Nanobody substitutions against the plasmid stabilization protein ParE

The surface this nanobody covers is a mostly helical face of ParE, a plasmid stabilization system protein from Pedobacter. Aromatic and aliphatic side chains form its middle, with acidic residues at either end. Every structure and every change in binding described here comes from computation rather than measurement.

Target sequence: MELSVSFSEEAYETLFAIGVFLEDSWGYEYANKFINSVYQKIDLVAIQPFIYEPISLDNNVRKGVISKFTSFYYQVYEKEIRILFFFDNRQEPLIT

Starting nanobody: DVQLVESGGGLVQPGGSLRLSCAASGFSISNYVMGWFRQAPGKEREFIGAISKGGHLTYYAISERGRFTISRDNSKNTLYLQMNSLRPEDTAVYYCAAIERRGVRVGDESNVAYWGQGTLVTVSS

Residues are numbered sequentially along each chain, not by an antibody scheme. At the start, binder V33, A50, L57, Y59 and V106 gather around target F16, while binder K53, R65 and R105 form salt bridges with target D24, E9 and E13, respectively. Each candidate carries substitutions in the binder and is compared with the template, the best design so far.

1. What does G to S at position 54 do? It is expected to enhance affinity, and the candidate becomes the template. This CDR2 residue keeps glycine's backbone hydrogen bond to target E23 and adds another through its hydroxyl, a natural partner for a carboxylate. Binder K53 also settles against target D24, and framework I62 engages target E9.

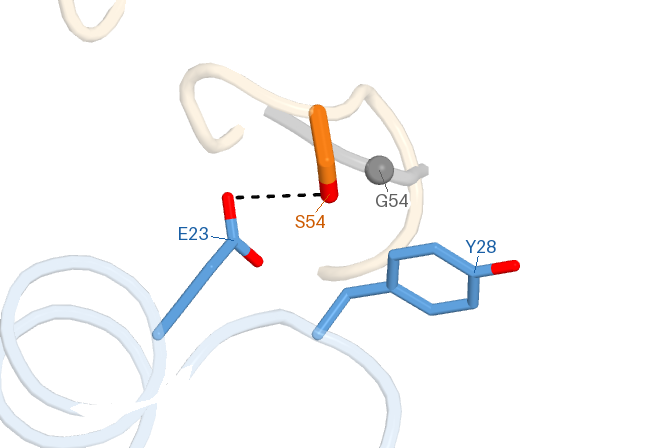
G to S at position 54 near target E23 and Y28, with the old residue gray, the new orange and the target's residues blue. The close-ups each come from a single predicted structure, whose polar contacts are dashed; the text follows the consensus of the predictions, so the two can differ.

2. How do I to Y at position 51 and V to L at position 106 fare? They rank far worse. In the template, CDR2's I51 only grazes target F16, while CDR3's V106 rests on it and makes a backbone hydrogen bond to target E13. The candidate has no reliable modelled placement, so contacts cannot explain the drop.

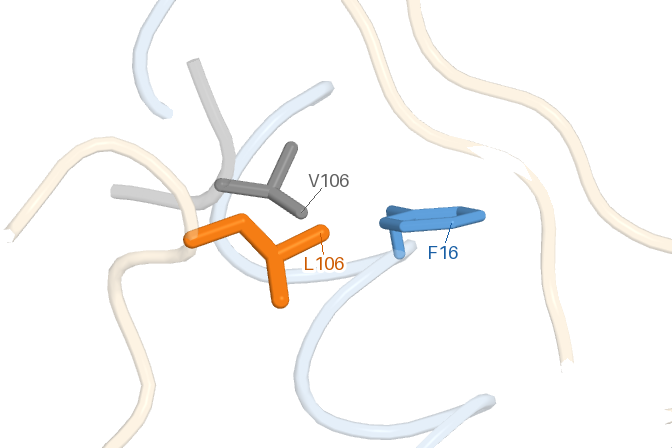
V to L at position 106, beside target F16.

3. What about T to K at position 58 with R to L at position 105? The ranking is about level, and the template stays. Either residue at CDR2 position 58 merely brushes target F16. In CDR3, leucine gives up arginine's salt bridge to target E13 but still touches that residue and reaches target L94, so gains and losses may cancel.

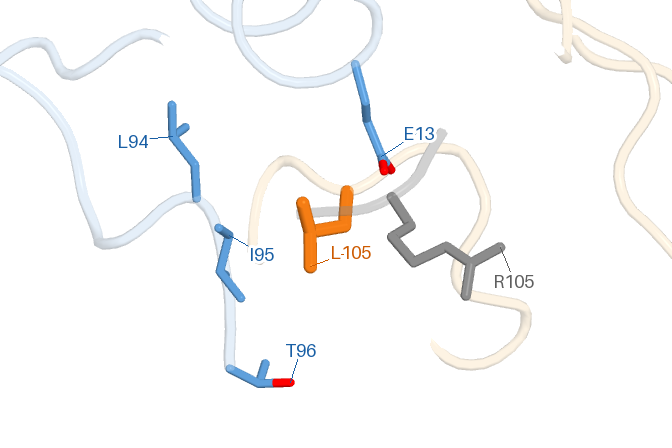
R to L at position 105, with target E13, L94, I95 and T96.

4. Does R to P at position 101 matter? Predicted affinity is essentially unchanged, and the substitution is not kept. This CDR3 arginine leans on target V20, whereas proline makes no consistent contact, suggesting that the arginine contributes little.

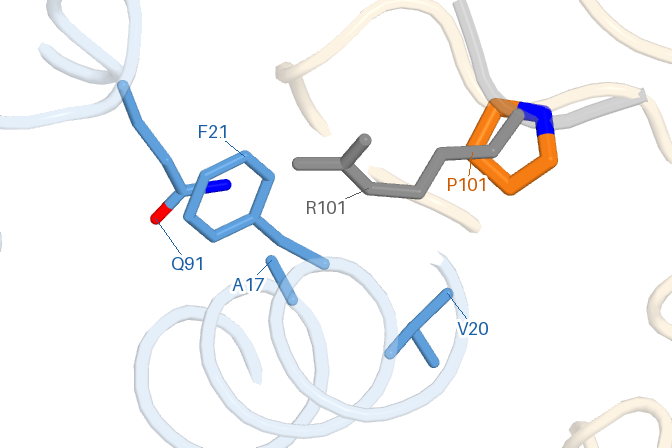
R to P at position 101, near target A17, V20, F21 and Q91.

5. What follows from I to S at position 51 and S to Y at position 52? The candidate ranks far worse and cannot be placed with confidence. In the template's CDR2, I51 hardly meets target F16, but S52 hydrogen-bonds to target E23. Tyrosine may be too bulky there, though neither substitution is isolated.

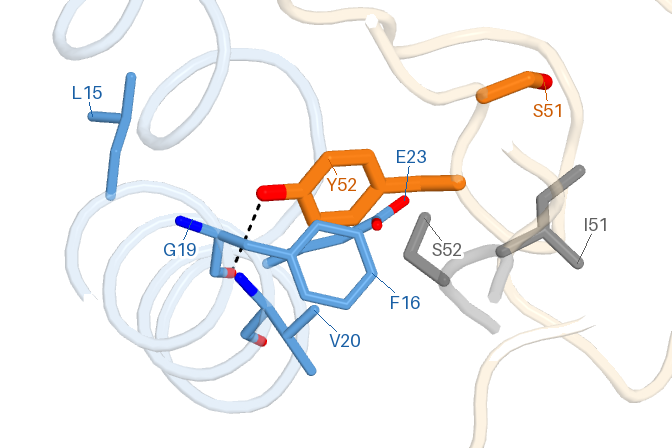
I to S at position 51 and S to Y at position 52, near target F16, V20 and E23.

6. Where do Y to N at position 59 and R to L at position 101 lead? Together they are expected to enhance affinity, and both enter the template. In CDR2, asparagine keeps tyrosine's contacts with target Y12 and F16 but drops those with E9 and E13. In CDR3, leucine covers target A17 as well as V20, a plausible nonpolar match. Either substitution could account for the gain.

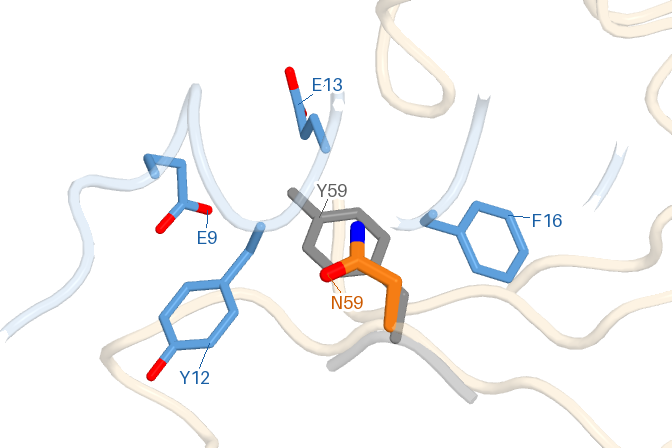
Y to N at position 59, with target E9, Y12, E13 and F16.

7. How does L to I at position 57 combine with N to R at position 59? The pair ranks worse. Isoleucine retains leucine's contacts and adds target I35, while arginine adds a salt bridge to target E9. Binder L101 loses target A17, but the otherwise richer contacts do not explain the decline.

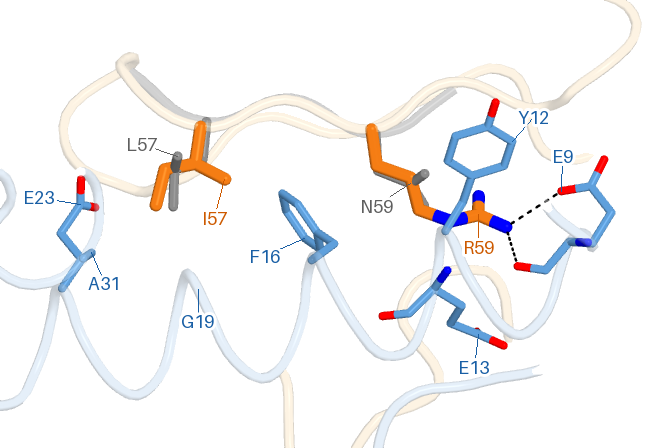
L to I at position 57 and N to R at position 59, with target E9, F16 and E23.

8. What comes of H to Y at position 56 and L to T at position 57? They are expected to reduce affinity sharply. Binder position 56 leaves target Y28 to hydrogen-bond with target N32. Threonine keeps target F16 but loses leucine's reach to G19 and E23, so this stretch of CDR2 may cover the helix less well.

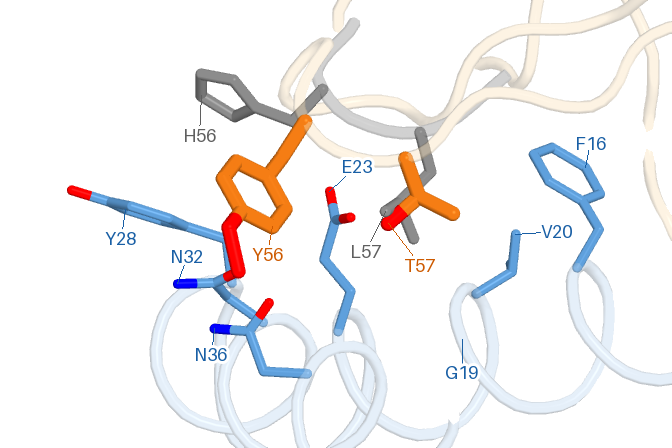
H to Y at position 56 and L to T at position 57, with target F16, Y28 and N32.

9. And S to Y at position 54 with L to Y at position 101? This candidate ranks worse. Binder Y101 adds target F16 to leucine's contacts, and binder Y54 lies against target E23 and Y28. However, positions 52 and 54 both lose their hydrogen bonds to target E23, which may outweigh the added packing.

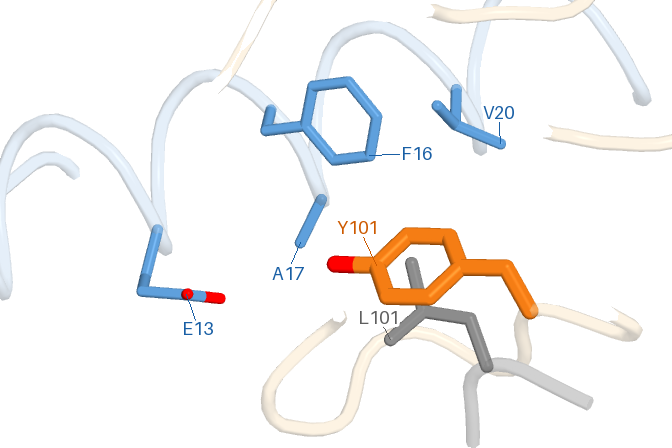
L to Y at position 101, with target E13, F16, A17 and V20.

10. What is the effect of S to V at position 54? It is expected to reduce affinity greatly. Valine touches target E23 but has no hydroxyl to offer it, and a nonpolar group beside that charge is probably costly. Binder I62 also loses its backbone hydrogen bond to target E9.

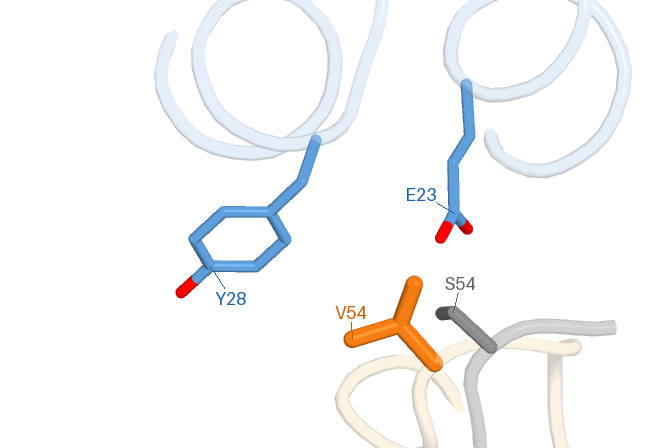
S to V at position 54, beside target E23 and Y28.

11. How do S to L at position 52 and S to K at position 54 compare with the template? They rank far worse, and no dependable complex emerges. Both serines hydrogen-bond to target E23 in the template, so their removal is a plausible cause, though there are no new contacts to examine.

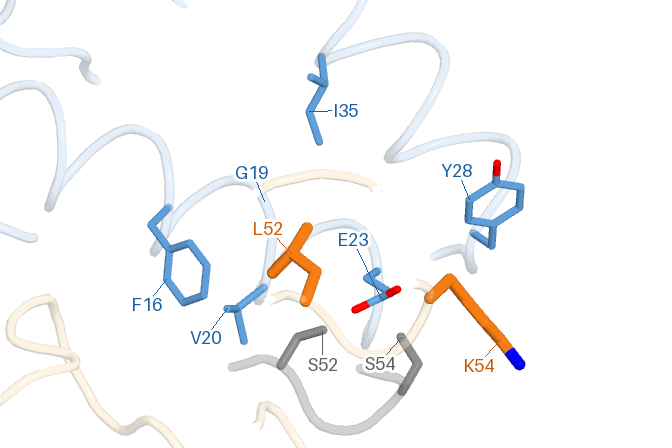
S to L at position 52 and S to K at position 54, near target F16, E23 and Y28.

12. What happens with V to W at position 104 and G to S at position 107? The candidate ranks better and becomes the template. Valine meets target T14 and A17, whereas tryptophan spreads across E10, E13 and T14. Serine turns glycine's faint contact with target E13 into backbone and side-chain hydrogen bonds. Both CDR3 substitutions may help, but their shares are unknown.

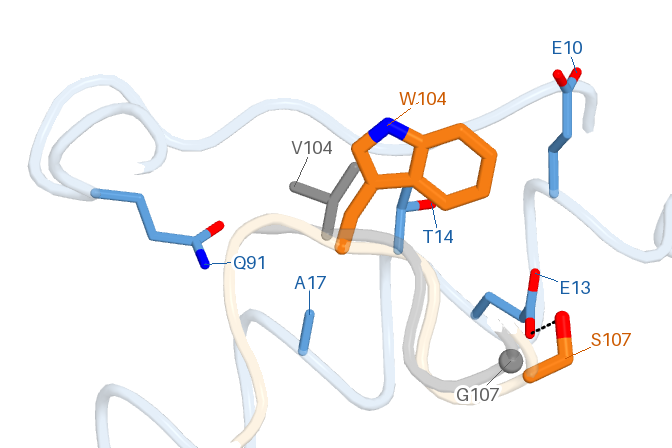
V to W at position 104 and G to S at position 107, with target E10, E13, T14 and A17.

13. What does S to K at position 52 bring? It is expected to reduce affinity substantially. Lysine replaces the hydrogen bond to target E23 with a salt bridge and presses on target F16 and V20, while binder K53, L57 and I62 each lose a contact. The long side chain probably crowds the site despite its complementary charge.

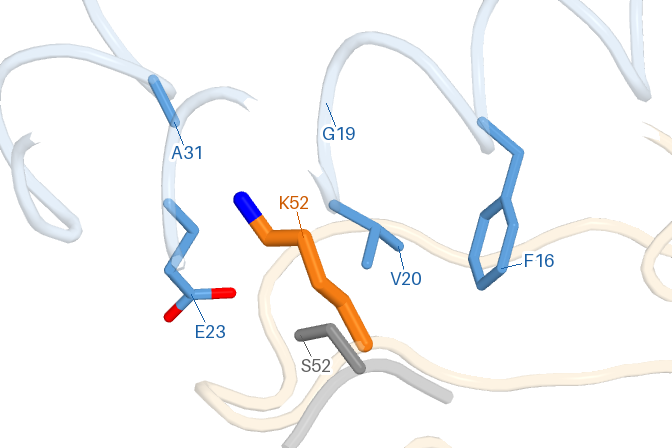
S to K at position 52, with target F16, V20 and E23.

14. How do N to Y at position 59 and W to G at position 104 turn out? They rank worse. Tyrosine regains its hydrogen bond to target E9, but glycine gives up the packing on target E10, E13 and T14 and scarcely reaches A17. Losing the tryptophan ring may be the cost, though the pairing leaves that open.

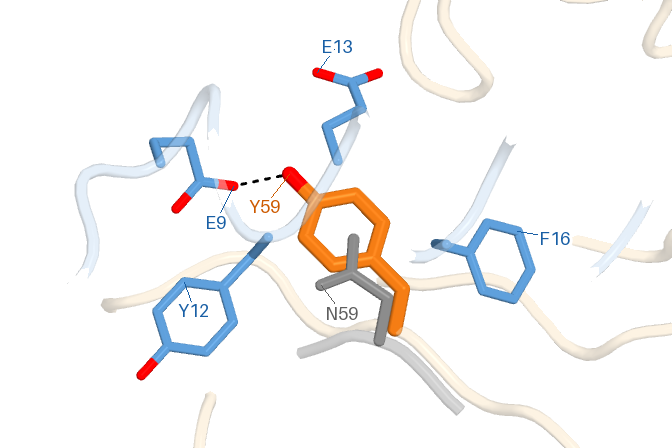
N to Y at position 59, with target E9, Y12, E13 and F16.

15. What about L to V at position 57 with T to W at position 58? The candidate ranks far worse. Valine holds none of leucine's contacts, while tryptophan, unlike the peripheral threonine, covers target G19, V20, E23, A31 and I35. The binder shifts and its K53, N59 and I62 lose contacts, suggesting that the new packing disrupts the wider fit.

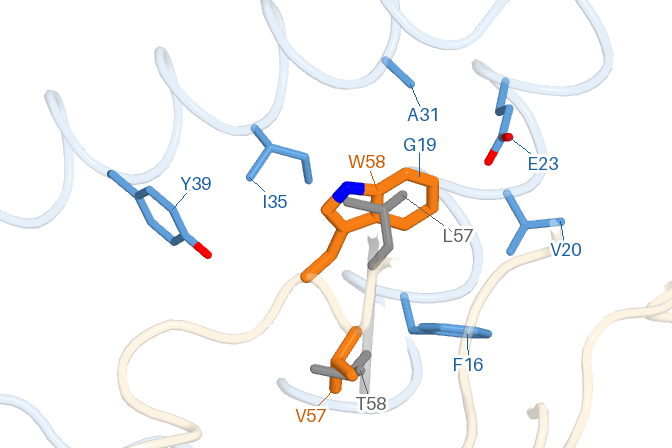
L to V at position 57 and T to W at position 58 near target F16, E23 and I35, with the old binder overlaid on the new pose.

16. Where does S to N at position 52 land? It is expected to reduce affinity. Asparagine preserves the hydrogen bond to target E23 and adds contact with target F16, yet binder K53, L57 and I62 each give up a contact as others form. Even modest extra bulk here seems to disturb the fit.

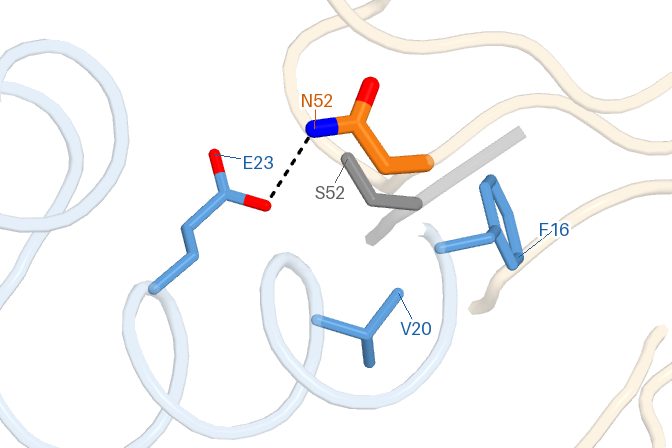
S to N at position 52, with target F16, V20 and E23.

17. What results from S to Y at position 54 and V to K at position 106? The pair ranks far worse. Tyrosine rests on target E23 and Y28, and the hydrogen bonds from binder positions 52 and 54 disappear. Lysine loses valine's hold on target F16 and only skims E13. Both losses may contribute.

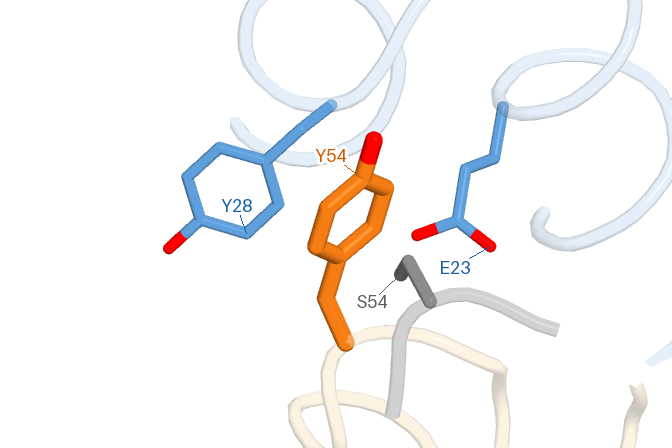
S to Y at position 54, beside target E23 and Y28.

The best design overall is candidate 12, which ranks far better than the start and has a confidently predicted interface. It carries G to S at position 54, Y to N at position 59, R to L at position 101, V to W at position 104 and G to S at position 107.

Final nanobody: DVQLVESGGGLVQPGGSLRLSCAASGFSISNYVMGWFRQAPGKEREFIGAISKSGHLTNYAISERGRFTISRDNSKNTLYLQMNSLRPEDTAVYYCAAIELRGWRVSDESNVAYWGQGTLVTVSS

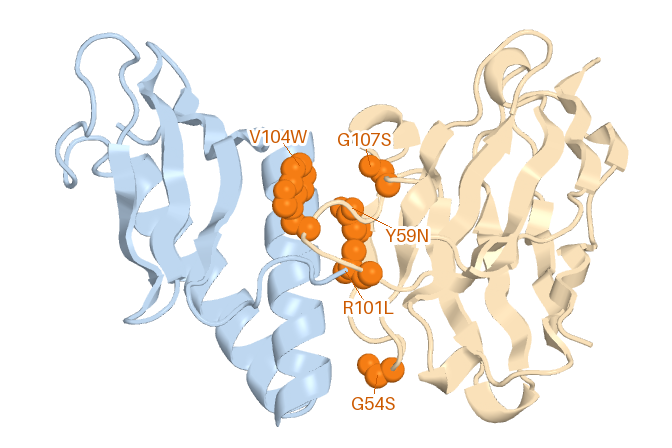
The final complex, with the target pale blue, the binder pale orange and side chains that differ from the start as orange spheres.

What does this target want from a binder? The predictions favor small hydrogen-bond donors facing target E23, with serines at binder positions 52 and 54 the best-supported choices. They also favor nonpolar cover over the patch formed by target F16, A17 and V20, supplied by binder V33, A50, L57, L101 and V106. Near target E13, they favor a broad ring at position 104 together with serine at 107, although these, like N59 and L101, show their benefit only as a pair. At the edges, binder K53 pairs with target D24, and binder I62 holds target E9.

The predictions argue against anything larger than serine at position 52, nonpolar or aromatic side chains at 54, and the tested combinations that replace binder L57 or V106. An added salt bridge or extra packing does not by itself promise better predicted affinity.